The starting design is an 80-residue minibinder modelled against thiamine diphosphokinase from Bacillota, with two helices resting on a surface made mostly of loops. All structures and binding effects described here come from computation rather than measurement, and may be mistaken.

Target sequence: MGIKSKKGILVGGGPINKGFLRKELESGYDLLMAVDGGGKPLYDLGYIPNIMLGDFDSLPLQYREFFADKGAELFTYQREKDWTDLELGMDLALSRKIEEIQVFGGLGGRLDHTLANLSLLYKAKLQKTEAIMIGSEQIVTFLAPKEHIIITPFLDGHFSLLPYSSIVKGVSIAGAKYPLRNVTIELGSTRGVHNEFIATPVEIQIDSGYLLLIVEGLKHWPGGREIFQRPPA

Starting binder sequence: RRRRWRRFIFEAVKKAMKLFVEYLEDGDDDEESKEYFKKYIKLMKKHYKKELKEAKDDDEDKDLIKELLELADEYEEALN

The two are predicted to dock like this:
Amino acid sequence: MGIKSKKGILVGGGPINKGFLRKELESGYDLLMAVDGGGKPLYDLGYIPNIMLGDFDSLPLQYREFFADKGAELFTYQREKDWTDLELGMDLALSRKIEEIQVFGGLGGRLDHTLANLSLLYKAKLQKTEAIMIGSEQIVTFLAPKEHIIITPFLDGHFSLLPYSSIVKGVSIAGAKYPLRNVTIELGSTRGVHNEFIATPVEIQIDSGYLLLIVEGLKHWPGGREIFQRPPA
Amino acid sequence: RRRRWRRFIFEAVKKAMKLFVEYLEDGDDDEESKEYFKKYIKLMKKHYKKELKEAKDDDEDKDLIKELLELADEYEEALN
């Protein structure tokens, strides 16, 4: 192999942990996209996106002109209320063969928009693309069938597993306050919600189905995506 | 392949410690974060010292745990 995965960073208009964003920007990327109000944090941090996406009313003129002068492509869409701007951004990243996607500014605000944005991680996972969504103090991703994930140990904070399939089988959790050994979690069950870190690595695996993994309380964690490690198959 | 995953877990912990030290060394004078990291290292060392004591003489993980604890000592000293 020897070819690095193509990495994309999408920055939306919701709340952003600038420390996490700066860390991921400094690690490098193949695509940087400002979605709606996401241009402002990029401007503040001194980064020029490859792409600006949104309608004319959602992209302040000063950022559009500044970034366009620096070579950013502008993608404008007439809003028909059929899609979120983050969905359009995600679709564009996937069409560009981005293999790792990090989304900032997609959590918070209205509940319906947050839930819709979380489903975009599921869409990426179905297409075998690694995607995480990073909020102010939380990081969200999915577990797909046969996957194994390790969460960096924390002193504080908590995590939850939410089923995204009717039945999720073979769920195991080690290294957390409330361990599980090869259990089944059905859609509608709250089993797996609000587990706690005990300063040891947390190991999670599933056999079948999809789980939404939410890590919260990341006040003191300096890194972004490095909270999650996926051992090789 | 429990042992292969154990090595990966140890590497994840080492990476986390490195990230914290680099973050604090970049001139951030955040005492709350520094105290958080000191507490993290102390509890992590307690956990792995216990695991080391309980390991059998031929346990392959012993060298990895010792390496992890030595690195933790180095990072803990750097914070003082």
């Amino acid at each position: 192999m020897g070819i690095k995965s193509k990495k994309g960073i999408l920055v939306g208009g919701g709340p952003i942990n600038k420390g996490f964003l700066r860390k991921e920007l400094e690690s490098g990327y193949d695509l940087l996209m400002a979605v709606d109000g996401g241009g402002k944090p990029l401007y503040d941090l001194g980064y020029i996106p490859n792409i600006m996406l949104g309608d004319f009313d959602s992209l302040p003129l000063q950022y559009r002109e500044f970034f366009a002068d620096k070579g950013a492509e502008l993608f404008t869409y007439q809003r028909e209320k059929d899609w979120t701007d983050l969905e359009l951004g995600m679709d564009l990243a996937l069409s560009r063969k981005i293999e790792e996607i990090q989304v900032f500014g997609g959590l918070g605000g209205r509940l319906d928009h947050t839930l819709a944005n979380l489903s975009l991680l599921y869409k990426a996972k179905l297409q075998k693309t690694e995607a995480i969504m990073i909020g102010s103090e939380q990081i969200v991703t999915f577990l797909a069938p046969k996957e194994h994930i390790i969460i960096t140990p924390f002193l504080d904070g908590h995590f939850s597993l939410l089923p995204y399939s009717s039945i999720v089988k073979g769920v195991s959790i080690a290294g957390a306050k409330y361990p599980l050994r090869n259990v089944t979690i059905e859609l509608g069950s709250t089993r797996g919600v609000h587990n706690e870190f005990i300063a040891t690595p947390v190991e999670i695996q599933i056999d079948s189905g999809y789980l939404l993994l939410i890590v919260e309380g990341l006040k003191h964690w300096p890194g972004g995506r490095e909270i999650f490690q996926r051992p090789p198959a | 392949r429990r042992r292969r995953w154990r090595r990966f877990i140890f590497e994840a912990v080492k990476k986390a410690m490195k990230l914290f030290v680099e973050y604090l060394e970049d001139g951030d004078d955040d005492e709350e974060s520094k105290e958080y990291f000191k507490k993290y290292i102390k509890l992590m060392k307690k956990h792995y010292k216990k695991e080391l004591k309980e390991a059998k003489d031929d346990d392959e993980d012993k060298d990895l745990i010792k390496e992890l604890l030595e690195l933790a000592d180095e990072y803990e000293e750097a914070l003082n």

Binder helix 1 meets the target around I150, P201, W221 and P231, while helix 2 lies along P153, L155, A199, T200 and H220. Below, residues numbered above 80 are the target's, and lower numbers are the binder's unless stated otherwise. Each trial is compared with the parent sequence, the best design up to that point.

Trial 1 changes F to M at position 8 and V to L at position 13, both in helix 1. F8 lies against I150 and Q229 to P232, and V13 against P153 and P201. The predicted effect is negative. The variant has no reliable placement on the target, so contacts cannot explain the loss.

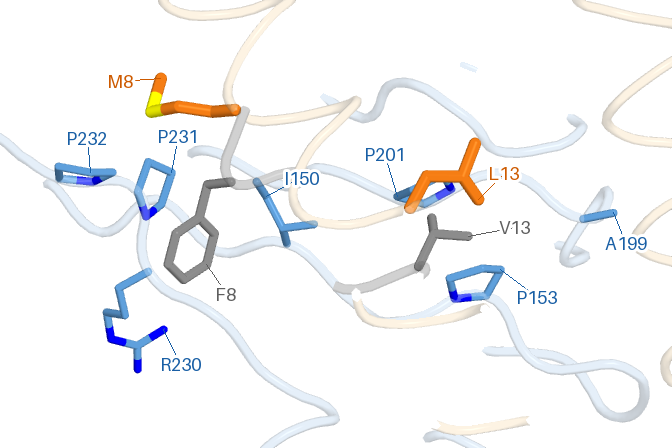
F to M at position 8 and V to L at position 13 near target I150, P153, P201 and P231, with old side chains gray, new ones orange and target residues blue. Here and below, any dashes link polar atoms that lie close in one sampled model; a bond that most other predictions lack is treated as absent in the text.

Trial 2 mutates R to S at position 4, E to H at position 32 and Y to W at position 36. R4 grazes A233, E32 touches H220, and Y36 contacts L155 and H220 while hydrogen-bonding to the L155 backbone. Predicted binding is weaker, and the pose becomes uncertain. Tryptophan lacks tyrosine's hydroxyl, so a lost hydrogen bond may contribute.

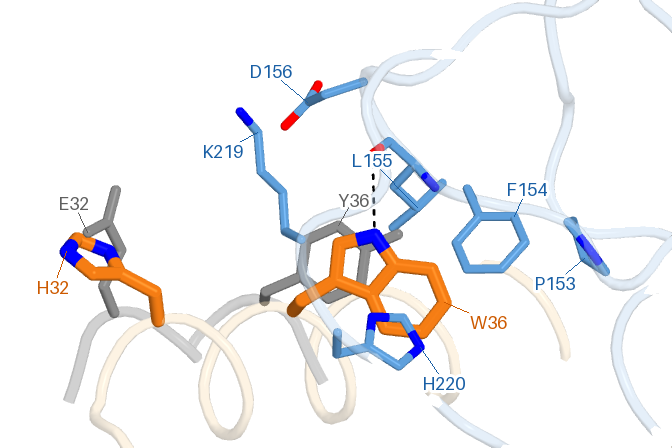
Y to W at position 36 and E to H at position 32, near target L155 and H220.

Trial 3 changes F to N at position 8, beside I150 and Q229 to P232, and E to Q at position 32, beside H220. Predicted binding is essentially unchanged. N8 retains only P231 and Q32 just brushes H220, suggesting that the phenyl ring contributes less than its broad contact implies.

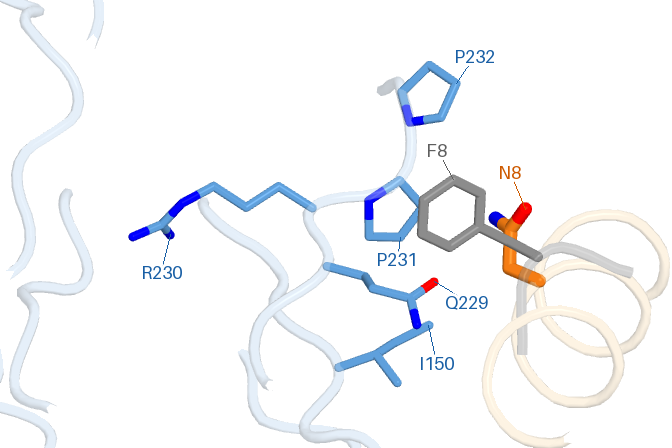
F to N at position 8, near target I150 and Q229 to P232.

Trial 4 changes W to K at position 5, which touches H148 and P231, and L to W at position 43, which touches A199. The result is a large predicted gain, and this variant becomes the parent sequence. K5 forms a salt bridge with E203, while W43 spans P153, F154, L155, F197, I198 and A199. New hydrogen bonds join S33 to H220 and Y40 to the P153 backbone. The broad indole plausibly bridges two largely nonpolar loop segments that leucine cannot span, although the charge pair may also help.

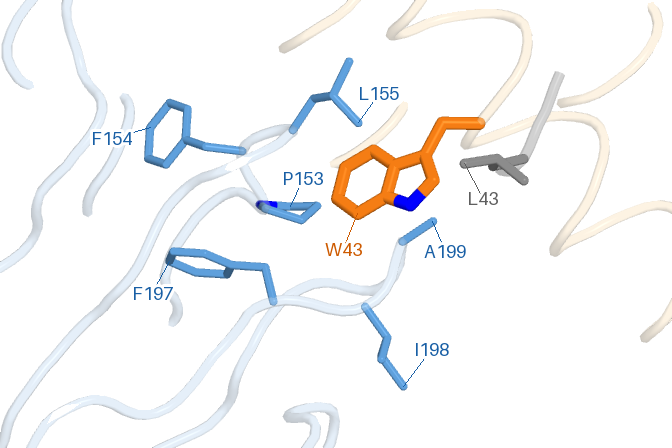
L to W at position 43, among target P153 to L155 and F197 to A199.

Trial 5 mutates Y to M at position 23, K to F at position 39 and W to I at position 43. Y23 rests on P222, K39 skims L155, and W43 lies across both loop segments. The calculation strongly disfavors the variant and finds no dependable pose. Isoleucine may be too small to replace the indole, but the other mutations could share responsibility.

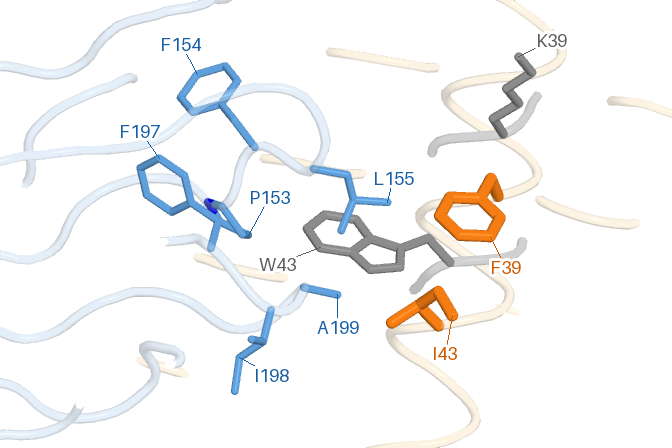
W to I at position 43 and K to F at position 39, near target L155 and F197 to A199.

Trial 6 combines K to R at position 15, next to E226, with W to M at position 43, between the P153 and A199 loops. A large predicted loss follows, again without a settled pose. Since arginine preserves the positive charge, removal of the indole is the likelier cause.

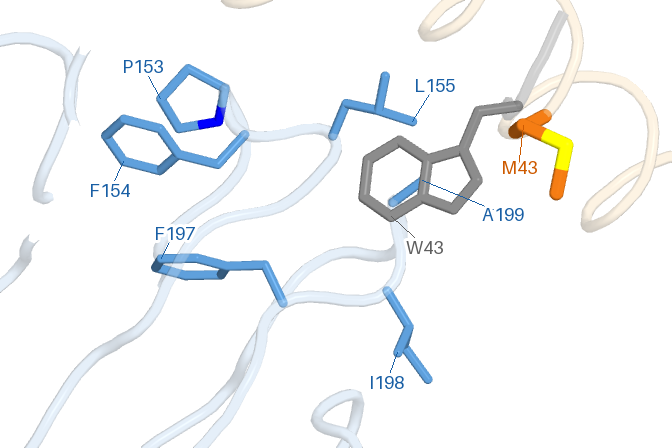
W to M at position 43, among target P153 to L155 and F197 to A199.

Trial 7 changes F to M at position 20, which contacts W221 and P222, and Y to D at position 40, which hydrogen-bonds to the P153 backbone. Predicted binding is much weaker. M20 makes no lasting contact, D40 touches L155 instead, and A16 and L19 leave W221. Removing both rings probably loosens the hold on two loops at once, and a new salt bridge from D26 to target K23 does not compensate.

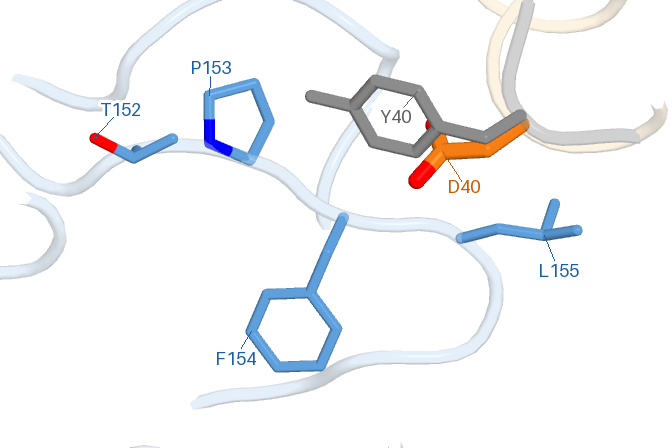
Y to D at position 40, near target T152 to L155.

Trial 8 mutates S to Y at position 33 and Y to K at position 36, the hydrogen-bond partners of H220 and the L155 backbone, respectively. The predicted effect is strongly negative, and the binder cannot be placed with confidence. As in trial 2, the loss of Y36 may matter, though a bulky ring at position 33 could also crowd the interface.

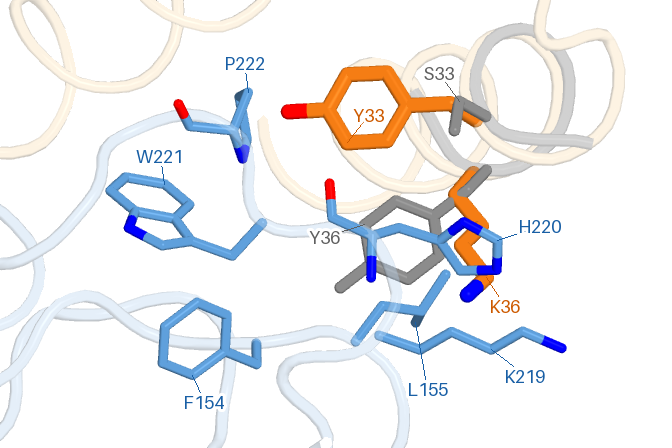
Y to K at position 36 and S to Y at position 33, overlaid on the parent pose near target L155 and H220.

Trial 9 changes A to M at position 12, W to Y at position 43 and H to Q at position 47. A12 lightly touches P201 and Q229, W43 spans its two loops, and H47 meets A199 and T200. The combination is heavily disfavored by the calculation. M12 reaches I150, T152 and Q229, but Y43 keeps only L155, I198 and A199, and Q47 merely grazes I198. Reduced coverage by helix 2 probably outweighs any benefit at position 12.

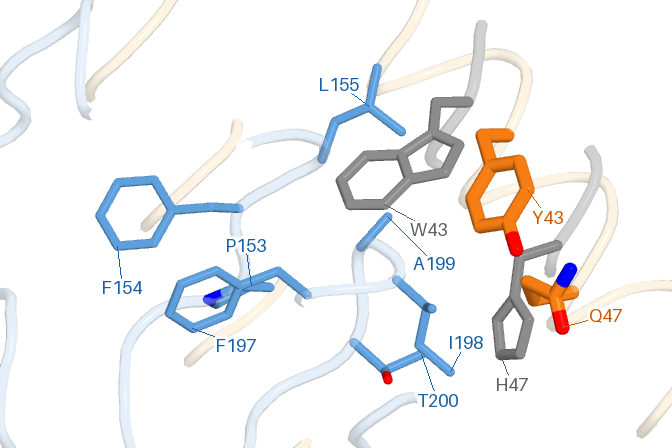
W to Y at position 43 and H to Q at position 47, near target L155 and I198 to T200.

Trial 10 mutates F to R at position 8, F to W at position 20 and Y to F at position 48. F8 covers I150 and Q229 to P232, F20 meets W221 and P222, and Y48 skims A199 to P201. The predicted loss is large. R8 finds no stable partner, W20 trades W221 for H220, and F48 touches T200. K15 loses E226, and A16 and L19 lose W221, suggesting that helix 1 is displaced, perhaps by the larger ring.

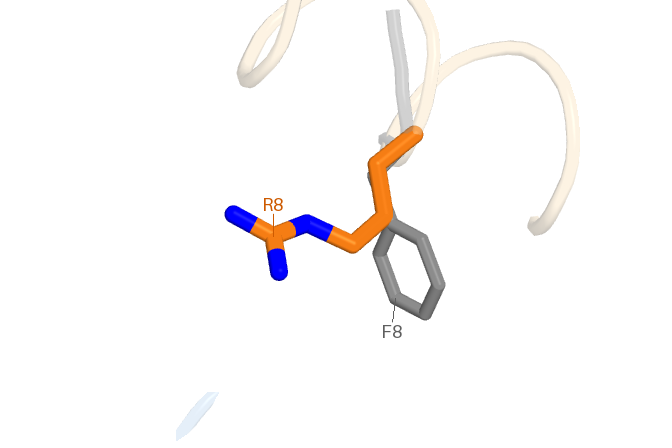
F to R at position 8, with the parent binder overlaid on the variant's pose.

Trial 11 changes I to Y at position 9, which contacts I150, P201 and E203, and M to I at position 44, which contacts A199. The predicted effect is neutral. Y9 keeps only P201 and I44 keeps A199, so both sites appear tolerant.

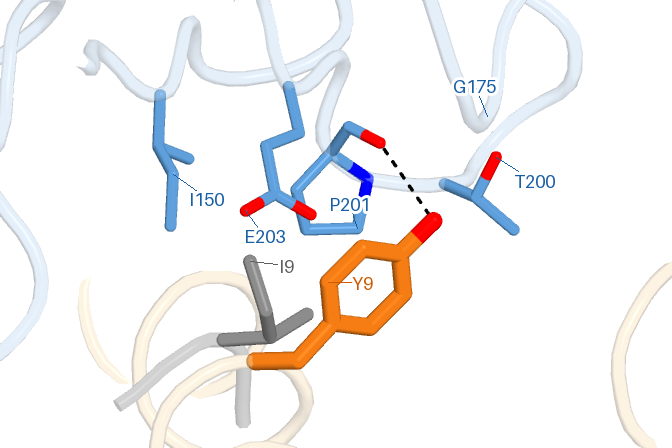
I to Y at position 9, near target I150, P201 and E203.

Trial 12 pairs K to R at position 39, at the edge of L155, with W to M at position 43, across the two loops. Predicted binding is far weaker. R39 lies against L155 and forms a salt bridge with D156, but M43 holds only L155 and A199, and Y40 loses its backbone hydrogen bond. The new charge pair apparently cannot offset the missing indole.

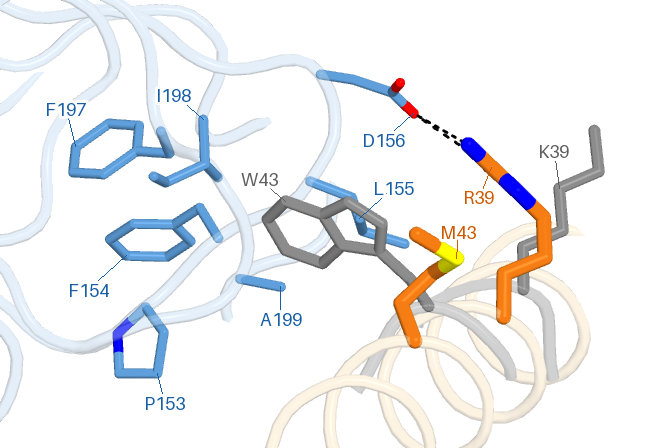
W to M at position 43 and K to R at position 39, near target L155, D156 and A199.

Trial 13 changes I to F at position 9, beside I150, P201 and E203, and W to F at position 43, between the loops. The calculation strongly disfavors the pair. F9 retains I150 and P201, while F43, like tyrosine, misses P153, F154 and F197. Because position 9 tolerates a ring in trial 11, the likely cause is that a single ring at position 43 has too little reach.

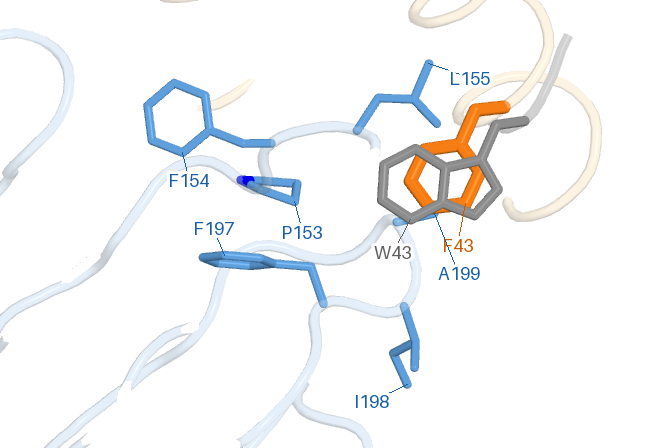
W to F at position 43, among target P153 to L155 and F197 to A199.

Trial 14 mutates A to I at position 12, K to R at position 39 and M to I at position 44. A12 grazes P201 and Q229, K39 grazes L155, and M44 rests on A199. The predicted effect is positive, and all three mutations enter the parent sequence. I12 nestles among I150, T152, P201 and Q229, R39 pairs with D156, and I44 keeps A199. With W43 intact, filling the space beside alanine and adding a salt bridge may both help, but neither is tested alone.

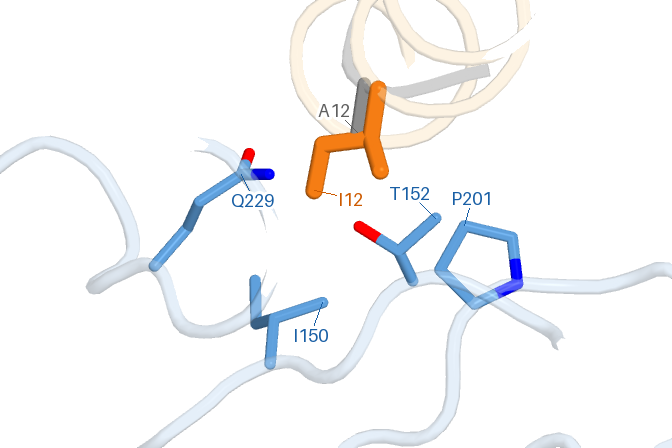
A to I at position 12, among target I150, T152, P201 and Q229.

Trial 15 changes F to L at position 8, I to D at position 9 and Y to H at position 48. F8 covers I150 and Q229 to P232, I9 meets I150, P201 and E203, and Y48 skims A199 to P201. Predicted binding stays about level, so the parent sequence is kept. L8 only brushes I150, D9 keeps P201, and H48 remains peripheral. These sites seem forgiving, though new contacts, including a salt bridge from D28 to target R22, may compensate.

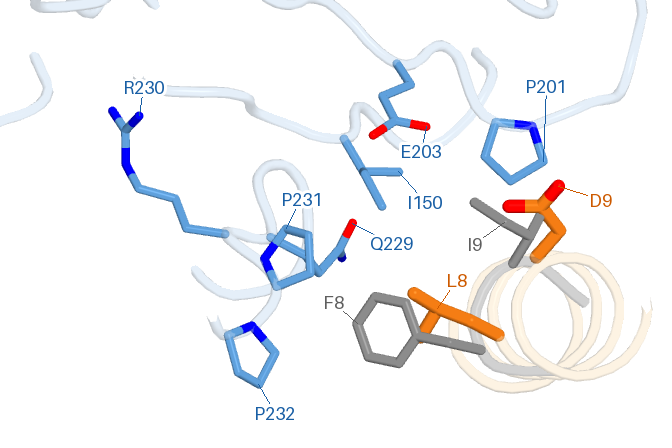
F to L at position 8 and I to D at position 9, near target I150, P201 and P231.

Trial 16 mutates V to L at position 13, F to Y at position 20 and D to E at position 26. V13 touches P201, F20 touches W221 and P222, and D26 pairs with target K23. The calculation shows no clear preference, and the parent sequence stands. L13 adds P153, Y20 preserves both ring contacts, and E26 loses the salt bridge. These conservative replacements probably leave the main packing intact.

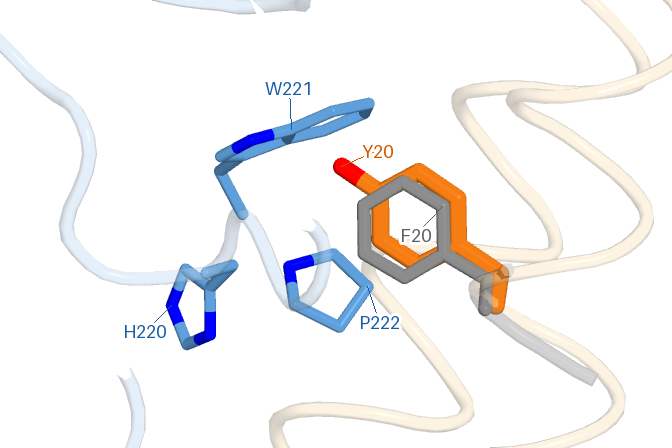
F to Y at position 20, near target H220, W221 and P222.

The best design is that of trial 14, carrying K5, I12, R39, W43 and I44. Its modelled interface is confident, and its predicted binding is much stronger than that of the starting design.

Final binder sequence: RRRRKRRFIFEIVKKAMKLFVEYLEDGDDDEESKEYFKRYIKWIKKHYKKELKEAKDDDEDKDLIKELLELADEYEEALN

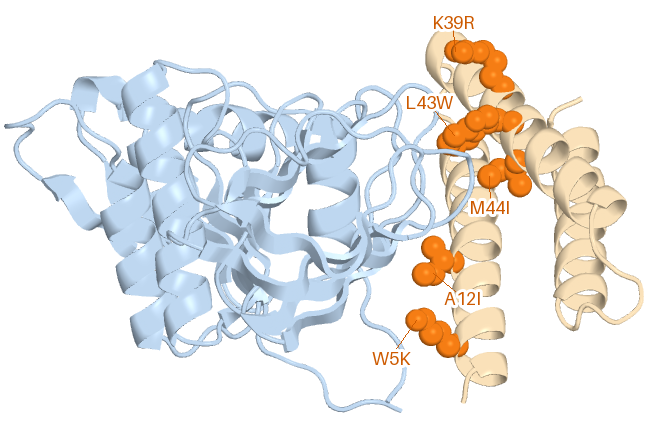
The final complex, with the target pale blue, the binder pale orange and side chains that differ from the start as orange spheres.

Against this target, the predictions most clearly favor tryptophan at binder position 43, bridging P153 to L155 and F197 to A199. Every variant replacing it with I, M, Y or F shows a large predicted loss, albeit always alongside other mutations. They also favor keeping tyrosines at positions 36 and 40 for backbone hydrogen bonds, and F or Y at position 20 against W221 and P222, where variants with M or W fare poorly. Isoleucine at position 12 and positive side chains at positions 5 and 39, facing E203 and D156, belong to favored combinations, with their individual shares unresolved. Positions 8 and 9 accept several replacements despite their extensive contacts, although variants with M or R at position 8 are disfavored. The main thing to avoid, by these predictions, is giving up the central aromatic contacts for added packing or charge pairs elsewhere.